# An antibody Fv against glycine cleavage system H protein

A small loop alanine, enclosed by both antibody chains, was the most distinctive residue of this site on the glycine cleavage system H protein of Methylophaga lonarensis. All structures and binding outcomes here were computed, not measured.

Target: MAECEVHENPEQLKYTTQHLWLEQQAGDVWKLGITEFAQDQLGDLVYVTLPSLGEVYSEGAIVAVLESVKSATEITLPFTGTVTMINQELADRPELINQEPYEGGWLFSVSPKQQTDMQQFLSAADYDALLDA

Starting Fv: VH: DVQLQESGPSLVKPSQTLSLTCSVTGDSITSNAWSWIRKFPGNRLEYMGFVNTDGTAYYNPSLKSRISITRDTSKNQYYLDLNSVTTEDTATYYCANNSLVYWGQGTLVTVSA VL: DIVLTQSPATLSVTPGNSVSLSCRASQSVVFLLHWYQQKSHESPRLLIKYADELLSGIPSRFSGSGSGTDFTLSINSVETEDFGMYFCQQVDENNITFGGGTKLEIK

Predicted complex (target, then binder):
């Protein structure tokens, strides 16, 4: 049996069932991106549409669109919040999402409008379990 | 309503560890992230760091070698430990939630021989 | 680190008059700038977030404006309860810094 490449999901992050990662930062700001698993499933990205800085998006609203040569994937926001930062490098280098999904490939940051129960998100261990099912 | 209360010694000797407790009521310590901030004489505020919902912490790089922020979920408390203090660590210490909306009343800690 | 410079250091005003407090950032913080009030013997109170968003329960005589590097907190018709310290604060990822403060005092 050949060993497959192991995709490690950082322990300090939170995850969603829709393959987003979330990093809690100081001041109740959350940085978001897609997981290593998600970028592998999408293939090489060629274009990214990011949310507008300062805009409030409701839970479930489309905040980004990731485009490969064959498809487009919509990213929905897992809680209502204000977009506080966007990764402007992705305009010129969308491949950062494929190459560095947990580092240079981040998408945007959001400040929640209301206190969010962060226990609703998956730990790395729970996300690993989701991927194995 | 969320309420925070700092407690601990008001006087610490140089080279010792400054240890403070924040008691939280009106919210579970595990449902949010919690911060420490200090105010020096002369009104300069410094953000020290936070402990997140899974118990891991972020520290201000200027303090990273000396600071620890931990919690005890059974007591609904979180803690600040600052090692190897000097007189320059004399300040009023505040605990606060991560959004810095709810603050404790603050506790003055004097570092003096 | 982003340095926030507040001016003036002290501002004396007669109640009923209006004032403006300045916060200048060493580099652009876009709109990620918050304002706090701290009265004597109290903890800081968040007044305004993201340059101009007034928090619930804060009197409408307070307002904020600015973007980039130059920000202003305005108080229309200062009341005696408004005297105290005012601080600006920015966040850039985990990098949180505060301004040096403006003391608002009775003239």
């Amino acid at each position: 049996m050949a060993e497959c490449e192991v995709h490690e999901n950082p322990e300090q992050l939170k995850y969603t069932t829709q393959h987003l990662w979330l990093e809690q930062q100081a001041g109740d700001v959350w940085k978001l991106g897609i997981t290593e698993f998600a970028q592998d499933q999408l293939g090489d990205l060629v274009y990214v549409t990011l949310p507008s800085l300062g805009e409030v998006y409701s839970e479930g609203a489309i905040v980004a669109v990731l485009e490969s040569v064959k498809s487009a994937t919509e990213i929905t926001l897992p809680f209502t919040g204000t977009v506080t930062m966007i990764n402007q490098e992705l305009a010129d280098r969308p491949e950062l999402i494929n190459q560095e999904p947990y580092e240079g490939g981040w998408l945007f940051s959001v400040s929640p409008k209301q206190q969010t129960d962060m226990q609703q998100f998956l730990s790395a261990a729970d996300y690993d379990a989701l991927l194995d099912a | 309503d969320v309420q925070l209360q700092e407690s601990g010694p008001s006087l610490v000797k140089p080279s010792q560890t400054l240890s403070l407790t924040c008691s939280v009521t009106g919210d579970s310590i595990t449902s949010n992230a919690w911060s420490w901030i200090r105010k020096f004489p002369g009104n300069r505020l410094e953000y020290m760091g936070f402990v997140n919902t899974d118990g891991t912490a972020y520290y201000n790089p200027s303090l990273k070698s000396r600071i620890s922020i931990t919690r005890d979920t059974s007591k609904n408390q979180y803690y600040l430990d600052l090692n190897s203090v000097t007189t320059e660590d004399t300040a009023t210490y505040y605990c606060a939630n991560n959004s810095l909306v709810y603050w404790g009343q603050g506790t003055l800690v004097t570092v003096s021989a | 680190d982003i340095v926030l410079t507040q001016s003036p250091a002290t501002l004396s005003v007669t109640p009923g008059n209006s004032v403006s407090l300045s916060c200048r950032a060493s580099q652009s913080v876009v709109f990620l700038l918050h304002w706090y009030q701290q009265k004597s013997h109290e903890s800081p109170r968040l007044l305004i977030k993201y340059a101009d968003e007034l928090l619930s329960g804060i009197p409408s005589r307070f307002s904020g404006s600015g973007s980039g590097t130059d920000f202003t907190l305005s108080i229309n018709s200062v009341e005696t309860e408004d005297f105290g310290m005012y601080f600006c604060q920015q966040v850039d990822e985990n990098n949180i810094t505060f301004g040096g403060g403006t003391k608002l005092e009775i003239k």

Numbering is sequential along each chain rather than following an antibody scheme. Binder residues are marked heavy-chain or light-chain, and unmarked residues belong to the target.

That alanine, A26, initially touched heavy-chain Y47, F50 and N98 and light-chain N94 and I96. Nearby, light-chain F31 lay against L53, G54 and T84. Each mutant was compared with the incumbent, the best design up to that point.

## 1. Heavy-chain A33N and F50Q

The verdict on heavy-chain A33N with F50Q was a greatly impaired predicted binder, so the incumbent stayed. The new CDR-H1 asparagine hydrogen-bonded to D28 and Q115. In CDR-H2, glutamine bonded to the G27 backbone but gave up the ring's packing on Q25 and A26. Heavy-chain N98 also lost backbone hydrogen bonds to Q25 and G27. The new polar contacts apparently could not repay a disturbed grip on the loop.

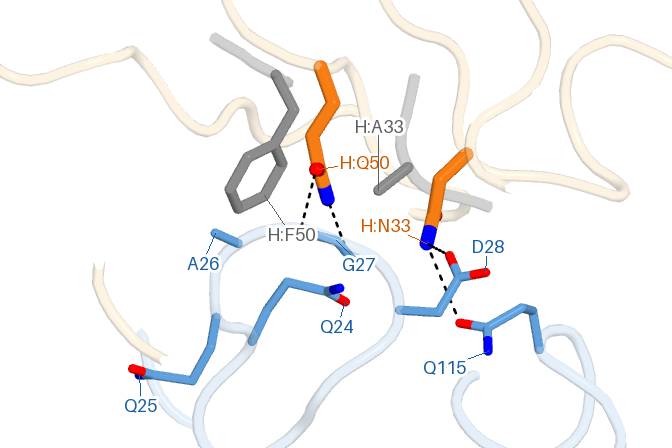
Heavy-chain F50Q and A33N near target Q24–D28 and Q115, with old side chains gray, new ones orange and target residues blue. Dashes in these pictures mark polar contacts in a single prediction; a bond that most other predictions lack is treated as absent in the text.

## 2. Heavy-chain T53V and light-chain V30D

With heavy-chain T53V and light-chain V30D included, the mutant was predicted to outbind the incumbent, and both swaps were kept. The CDR-H2 valine retained threonine's contact with M118 and added a hydrogen bond from its backbone to Q24. Replacing a hydroxyl with a methyl plausibly suited the neighboring methionine. The CDR-L1 aspartate only grazed L53, though its contribution was not tested separately.

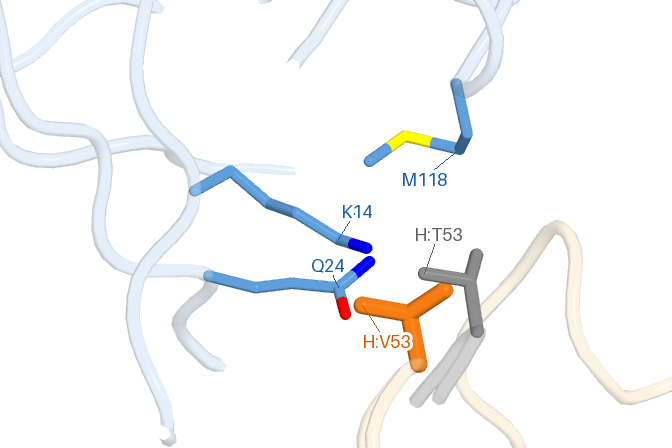
Heavy-chain T53V beside target K14, Q24 and M118.

## 3. Heavy-chain S99D and light-chain F31Q

The consequence of heavy-chain S99D and light-chain F31Q was a large loss in modeled binding. The CDR-H3 aspartate put a negative charge beside D28, where serine had been neutral. In CDR-L1, glutamine made no lasting contact, abandoning the phenylalanine's patch on L53, G54, T82 and T84. Repulsion and lost packing could both have contributed.

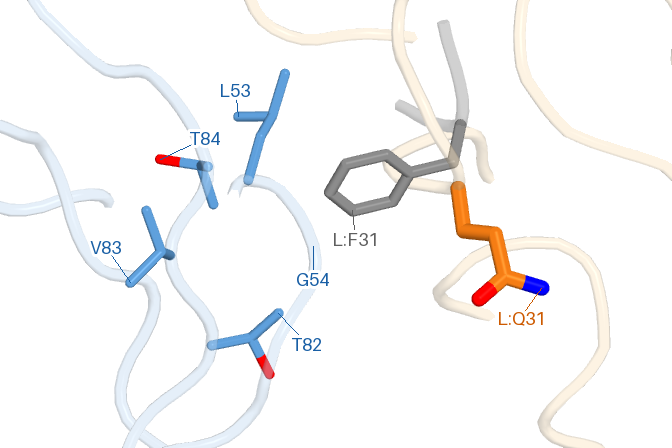
Light-chain F31Q beside target L53, G54 and T82–T84.

## 4. Heavy-chain N52T and N98H

Heavy-chain N52T and N98H pushed predicted binding sharply downward. The CDR-H2 threonine rested on Q24, which asparagine had only brushed. In CDR-H3, histidine bonded to D28 but lost the A26 contact and the hydrogen bonds to the Q25 and G27 backbone. The compact amide it replaced probably fitted the loop better than a ring could.

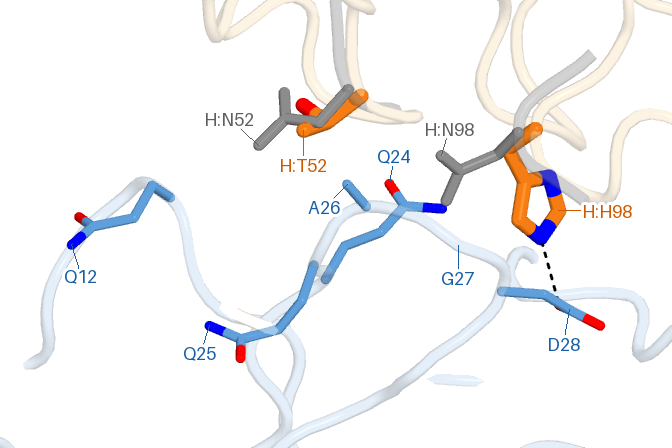
Heavy-chain N98H and N52T near target Q12 and Q24–D28.

## 5. Heavy-chain A33G and T56N

Heavy-chain A33G with T56N came out as probably tighter than the incumbent, and both swaps were carried forward. Glycine eased away from Q24, which alanine had pressed against. The CDR-H2 asparagine settled on Q12 and hydrogen-bonded to its backbone, where threonine had hardly reached. Extra room, the new bond or both may have helped.

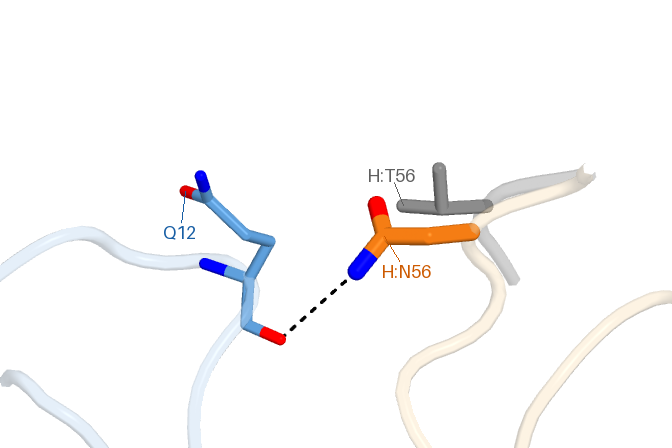
Heavy-chain T56N beside target Q12.

## 6. Light-chain F31L and N94L

Light-chain F31L and N94L greatly weakened predicted binding. The CDR-L1 leucine still touched L53 but no longer covered G54 and T84, suggesting that hydrophobicity alone could not replace a flat ring. The CDR-L3 leucine kept Q25 but lost A26, and its side chain could not reproduce asparagine's hydrogen bond to that backbone.

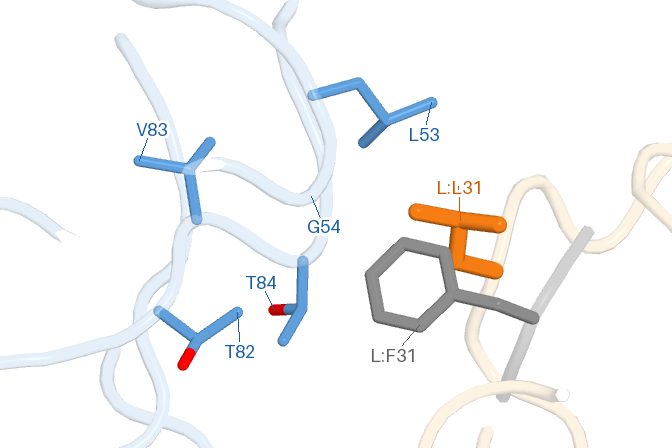
Light-chain F31L beside target L53, G54 and T82–T84.

## 7. Heavy-chain V53Q and light-chain L32Q

Heavy-chain V53Q with light-chain L32Q was judged an impaired binder in the model. The heavy-chain glutamine reached the T116 and M118 backbone but surrendered valine's packing on Q24 and W30. The light-chain glutamine added M85 to its T84 contact, while light-chain E53 lost its salt bridge to K113. Nonpolar packing may have been worth more here than added hydrogen bonds.

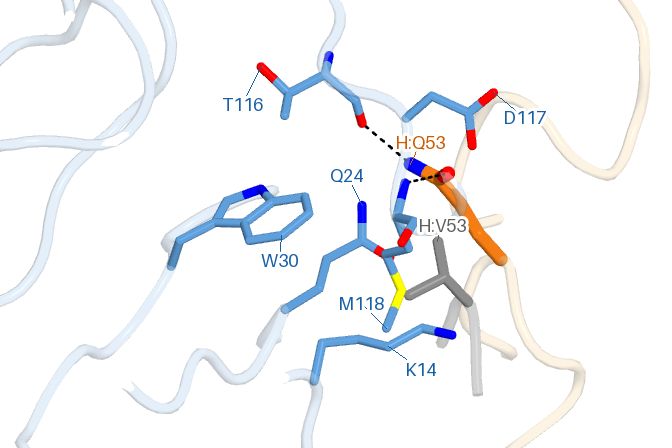
Heavy-chain V53Q near target K14, Q24, W30 and T116–M118.

## 8. Heavy-chain D54N, light-chain A51T and I96L

Carrying heavy-chain D54N and light-chain A51T and I96L, the mutant was expected to outbind the incumbent and replaced it. The CDR-H2 asparagine traded a salt bridge with K14 for hydrogen bonds to the E11 and L13 backbone, and packed along Q12–K14. Unlike a carboxylate, an amide can donate to backbone carbonyls, which may explain the gain. Light-chain position 51 remained out of contact, and light-chain L96 left A26 as light-chain V91 took it up. No swap was isolated.

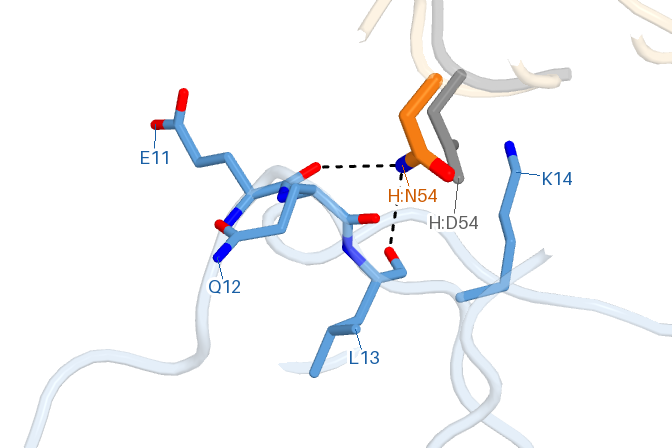
Heavy-chain D54N beside target E11–K14.

## 9. Heavy-chain N56T and S99N

Heavy-chain N56T and S99N made no clear difference to modeled binding, and neither was kept. Threonine sat on Q12 much as asparagine had, while the new CDR-H3 asparagine only skimmed G27 and D28. Both positions seemed tolerant of small neutral polar residues, which cautioned against crediting heavy-chain N56 alone for mutant 5.

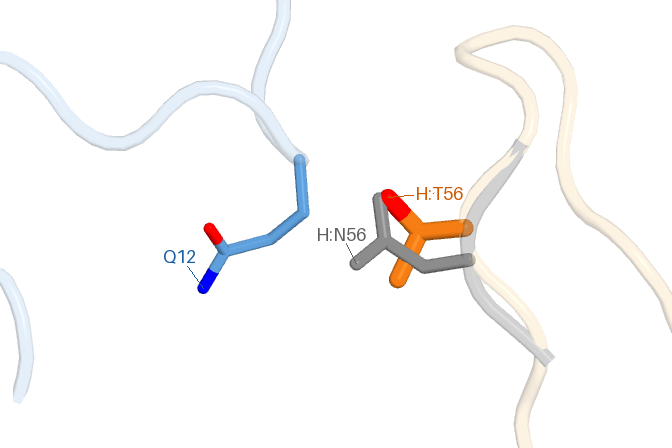
Heavy-chain N56T beside target Q12.

## 10. Heavy-chain D27F and N52S

Heavy-chain D27F and N52S moved predicted binding essentially nowhere, and the incumbent stood. The CDR-H1 phenylalanine lost a marginal Q115 contact, and serine drew back from Q24. Heavy-chain T30 and S31 gained hydrogen bonds around D117–Q119, while heavy-chain V53 left M118. These shifts may have canceled out.

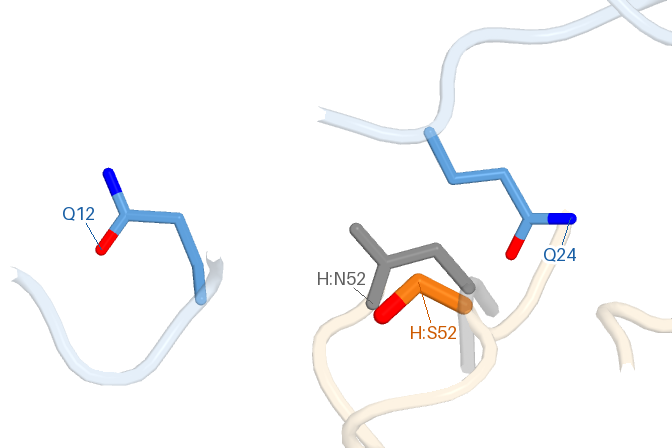
Heavy-chain N52S near target Q12 and Q24.

## 11. Light-chain F31Y and E53W

Light-chain F31Y with E53W was flagged as probably looser than the incumbent. Tyrosine hydrogen-bonded to the G54 backbone but lost L53, T82 and T84, as though its hydroxyl had displaced the ring. The CDR-L2 tryptophan leaned on K113 in place of a salt bridge. A new bridge between light-chain K49 and D28 evidently did not compensate.

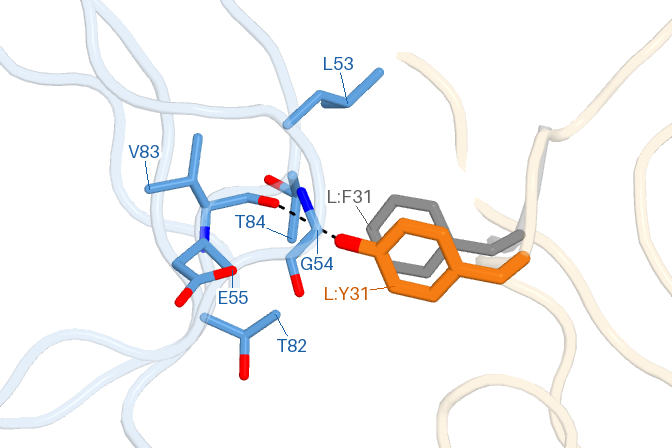
Light-chain F31Y near target L53–E55 and T82–T84.

## 12. Heavy-chain S31G, G33N and F50L

Heavy-chain S31G, G33N and F50L severely weakened computed binding. The first swap changed little, still just grazing M118. Asparagine added contacts with Q24, but heavy-chain N52 and V53 lost theirs, which suggested crowding. Leucine held A26 without the ring's reach to Q25. As in mutant 1, heavy-chain positions 33 and 50 changed together, so their effects could not be separated.

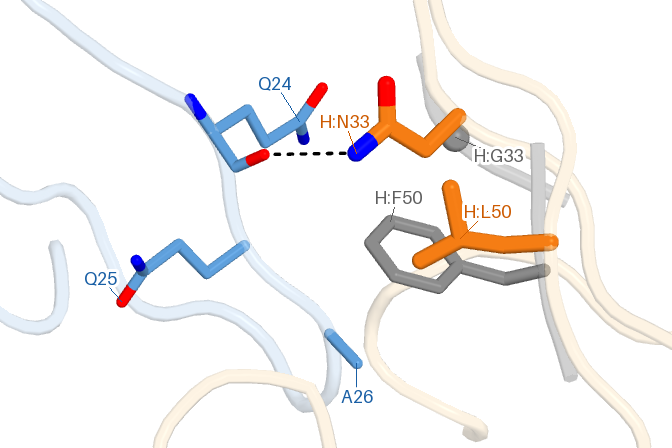
Heavy-chain F50L and G33N beside target Q24–A26.

## 13. Heavy-chain N52T and light-chain E93W

Heavy-chain N52T with light-chain E93W gave an equivalent predicted binder and was not adopted. Threonine preserved the Q24 contact. The CDR-L3 tryptophan exchanged a K31 salt bridge for broad packing on Q25, K31, M85, W106 and S109, apparently an even trade. Tolerance of heavy-chain N52T here pointed to heavy-chain N98H as the likelier liability in mutant 4.

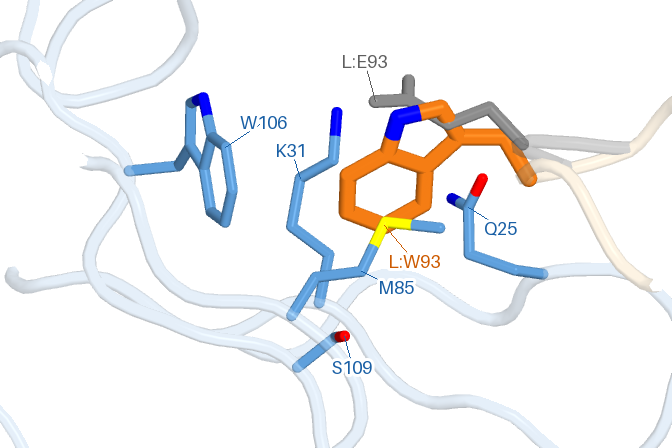
Light-chain E93W near target Q25, K31, M85, W106 and S109.

## 14. Heavy-chain N54L, Y58H and N98Q

With heavy-chain N54L, Y58H and N98Q, the mutant was predicted to fall far short of the incumbent. Leucine still lay along Q12–K14 but lost the bonds to the E11 and L13 backbone. Histidine dropped tyrosine's hydrogen bond to E23. The longer glutamine kept the Q25 backbone bond but left A26 and G27 for Q24 and D28. Any of these losses could have mattered.

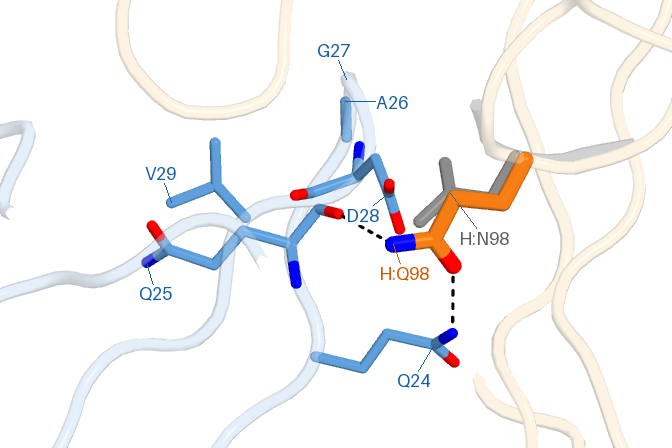
Heavy-chain N98Q beside target Q24–V29.

## 15. Heavy-chain G33Y and S99H

Heavy-chain G33Y and S99H brought a large predicted loss. The complex could not be modeled reliably, so no new contacts could explain it. Glycine had bonded to Q24 through its backbone and serine had touched D28, and rings may simply have been too bulky there.

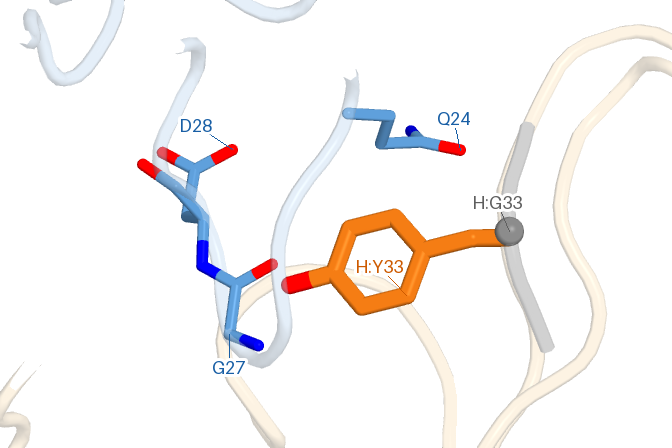
Heavy-chain G33Y near target Q24, G27 and D28.

## 16. Heavy-chain N54Y and N98Y, light-chain F31M

Heavy-chain N54Y and N98Y with light-chain F31M drove expected binding steeply downward. Again the binder's placement was uncertain, leaving the cause unresolved. The swaps removed the amides that had bonded to the E11–L13 and Q25–G27 backbone, along with the ring over T84.

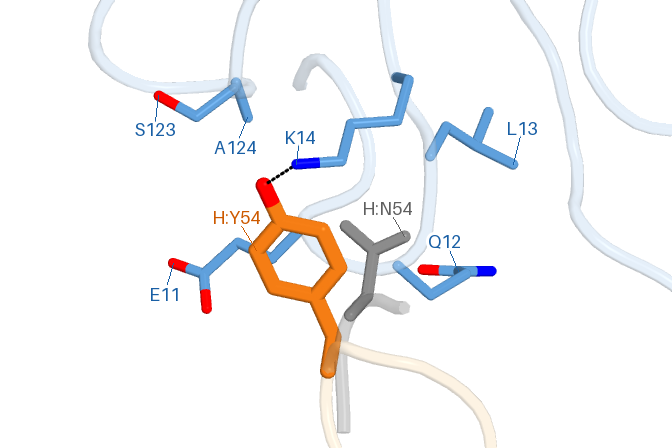
Heavy-chain N54Y near target E11–K14, S123 and A124.

## The best design

Mutant 8 was best overall, with a confidently modeled interface and far better predicted binding than the start. It carried heavy-chain A33G, T53V, D54N and T56N and light-chain V30D, A51T and I96L.

Final Fv: VH: DVQLQESGPSLVKPSQTLSLTCSVTGDSITSNGWSWIRKFPGNRLEYMGFVNVNGNAYYNPSLKSRISITRDTSKNQYYLDLNSVTTEDTATYYCANNSLVYWGQGTLVTVSA VL: DIVLTQSPATLSVTPGNSVSLSCRASQSVDFLLHWYQQKSHESPRLLIKYTDELLSGIPSRFSGSGSGTDFTLSINSVETEDFGMYFCQQVDENNLTFGGGTKLEIK

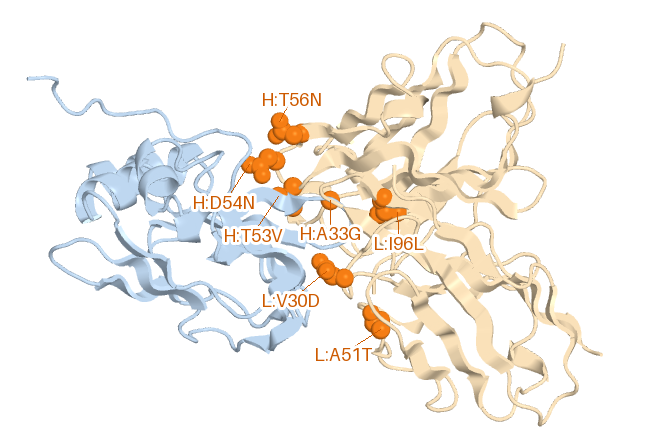
The final complex, with the target pale blue, the binder pale orange and side chains differing from the start as orange spheres.

## What the target wanted

The predictions favored a close fit around Q24–G27: a tiny residue at heavy-chain 33, phenylalanine at heavy-chain 50, and backbone-binding asparagines at heavy-chain 98 and light-chain 94. On the flanks, they favored valine at heavy-chain 53 against W30 and M118, asparagine at heavy-chain 54 along E11–K14, and phenylalanine at light-chain 31 across L53, G54, T82 and T84. The salt bridge from light-chain E53 to K113 and the bond from heavy-chain Y58 to E23 also looked worth keeping. Heavy-chain 52 and 56 accepted other small polar residues, and light-chain 93 took either glutamate or tryptophan.

Because swaps came in groups, these preferences remained inferences. The predictions disfavored bulk at heavy-chain 33 or 98, an acid facing D28, every tested replacement of light-chain F31, and new hydrogen bonds bought at the cost of established packing.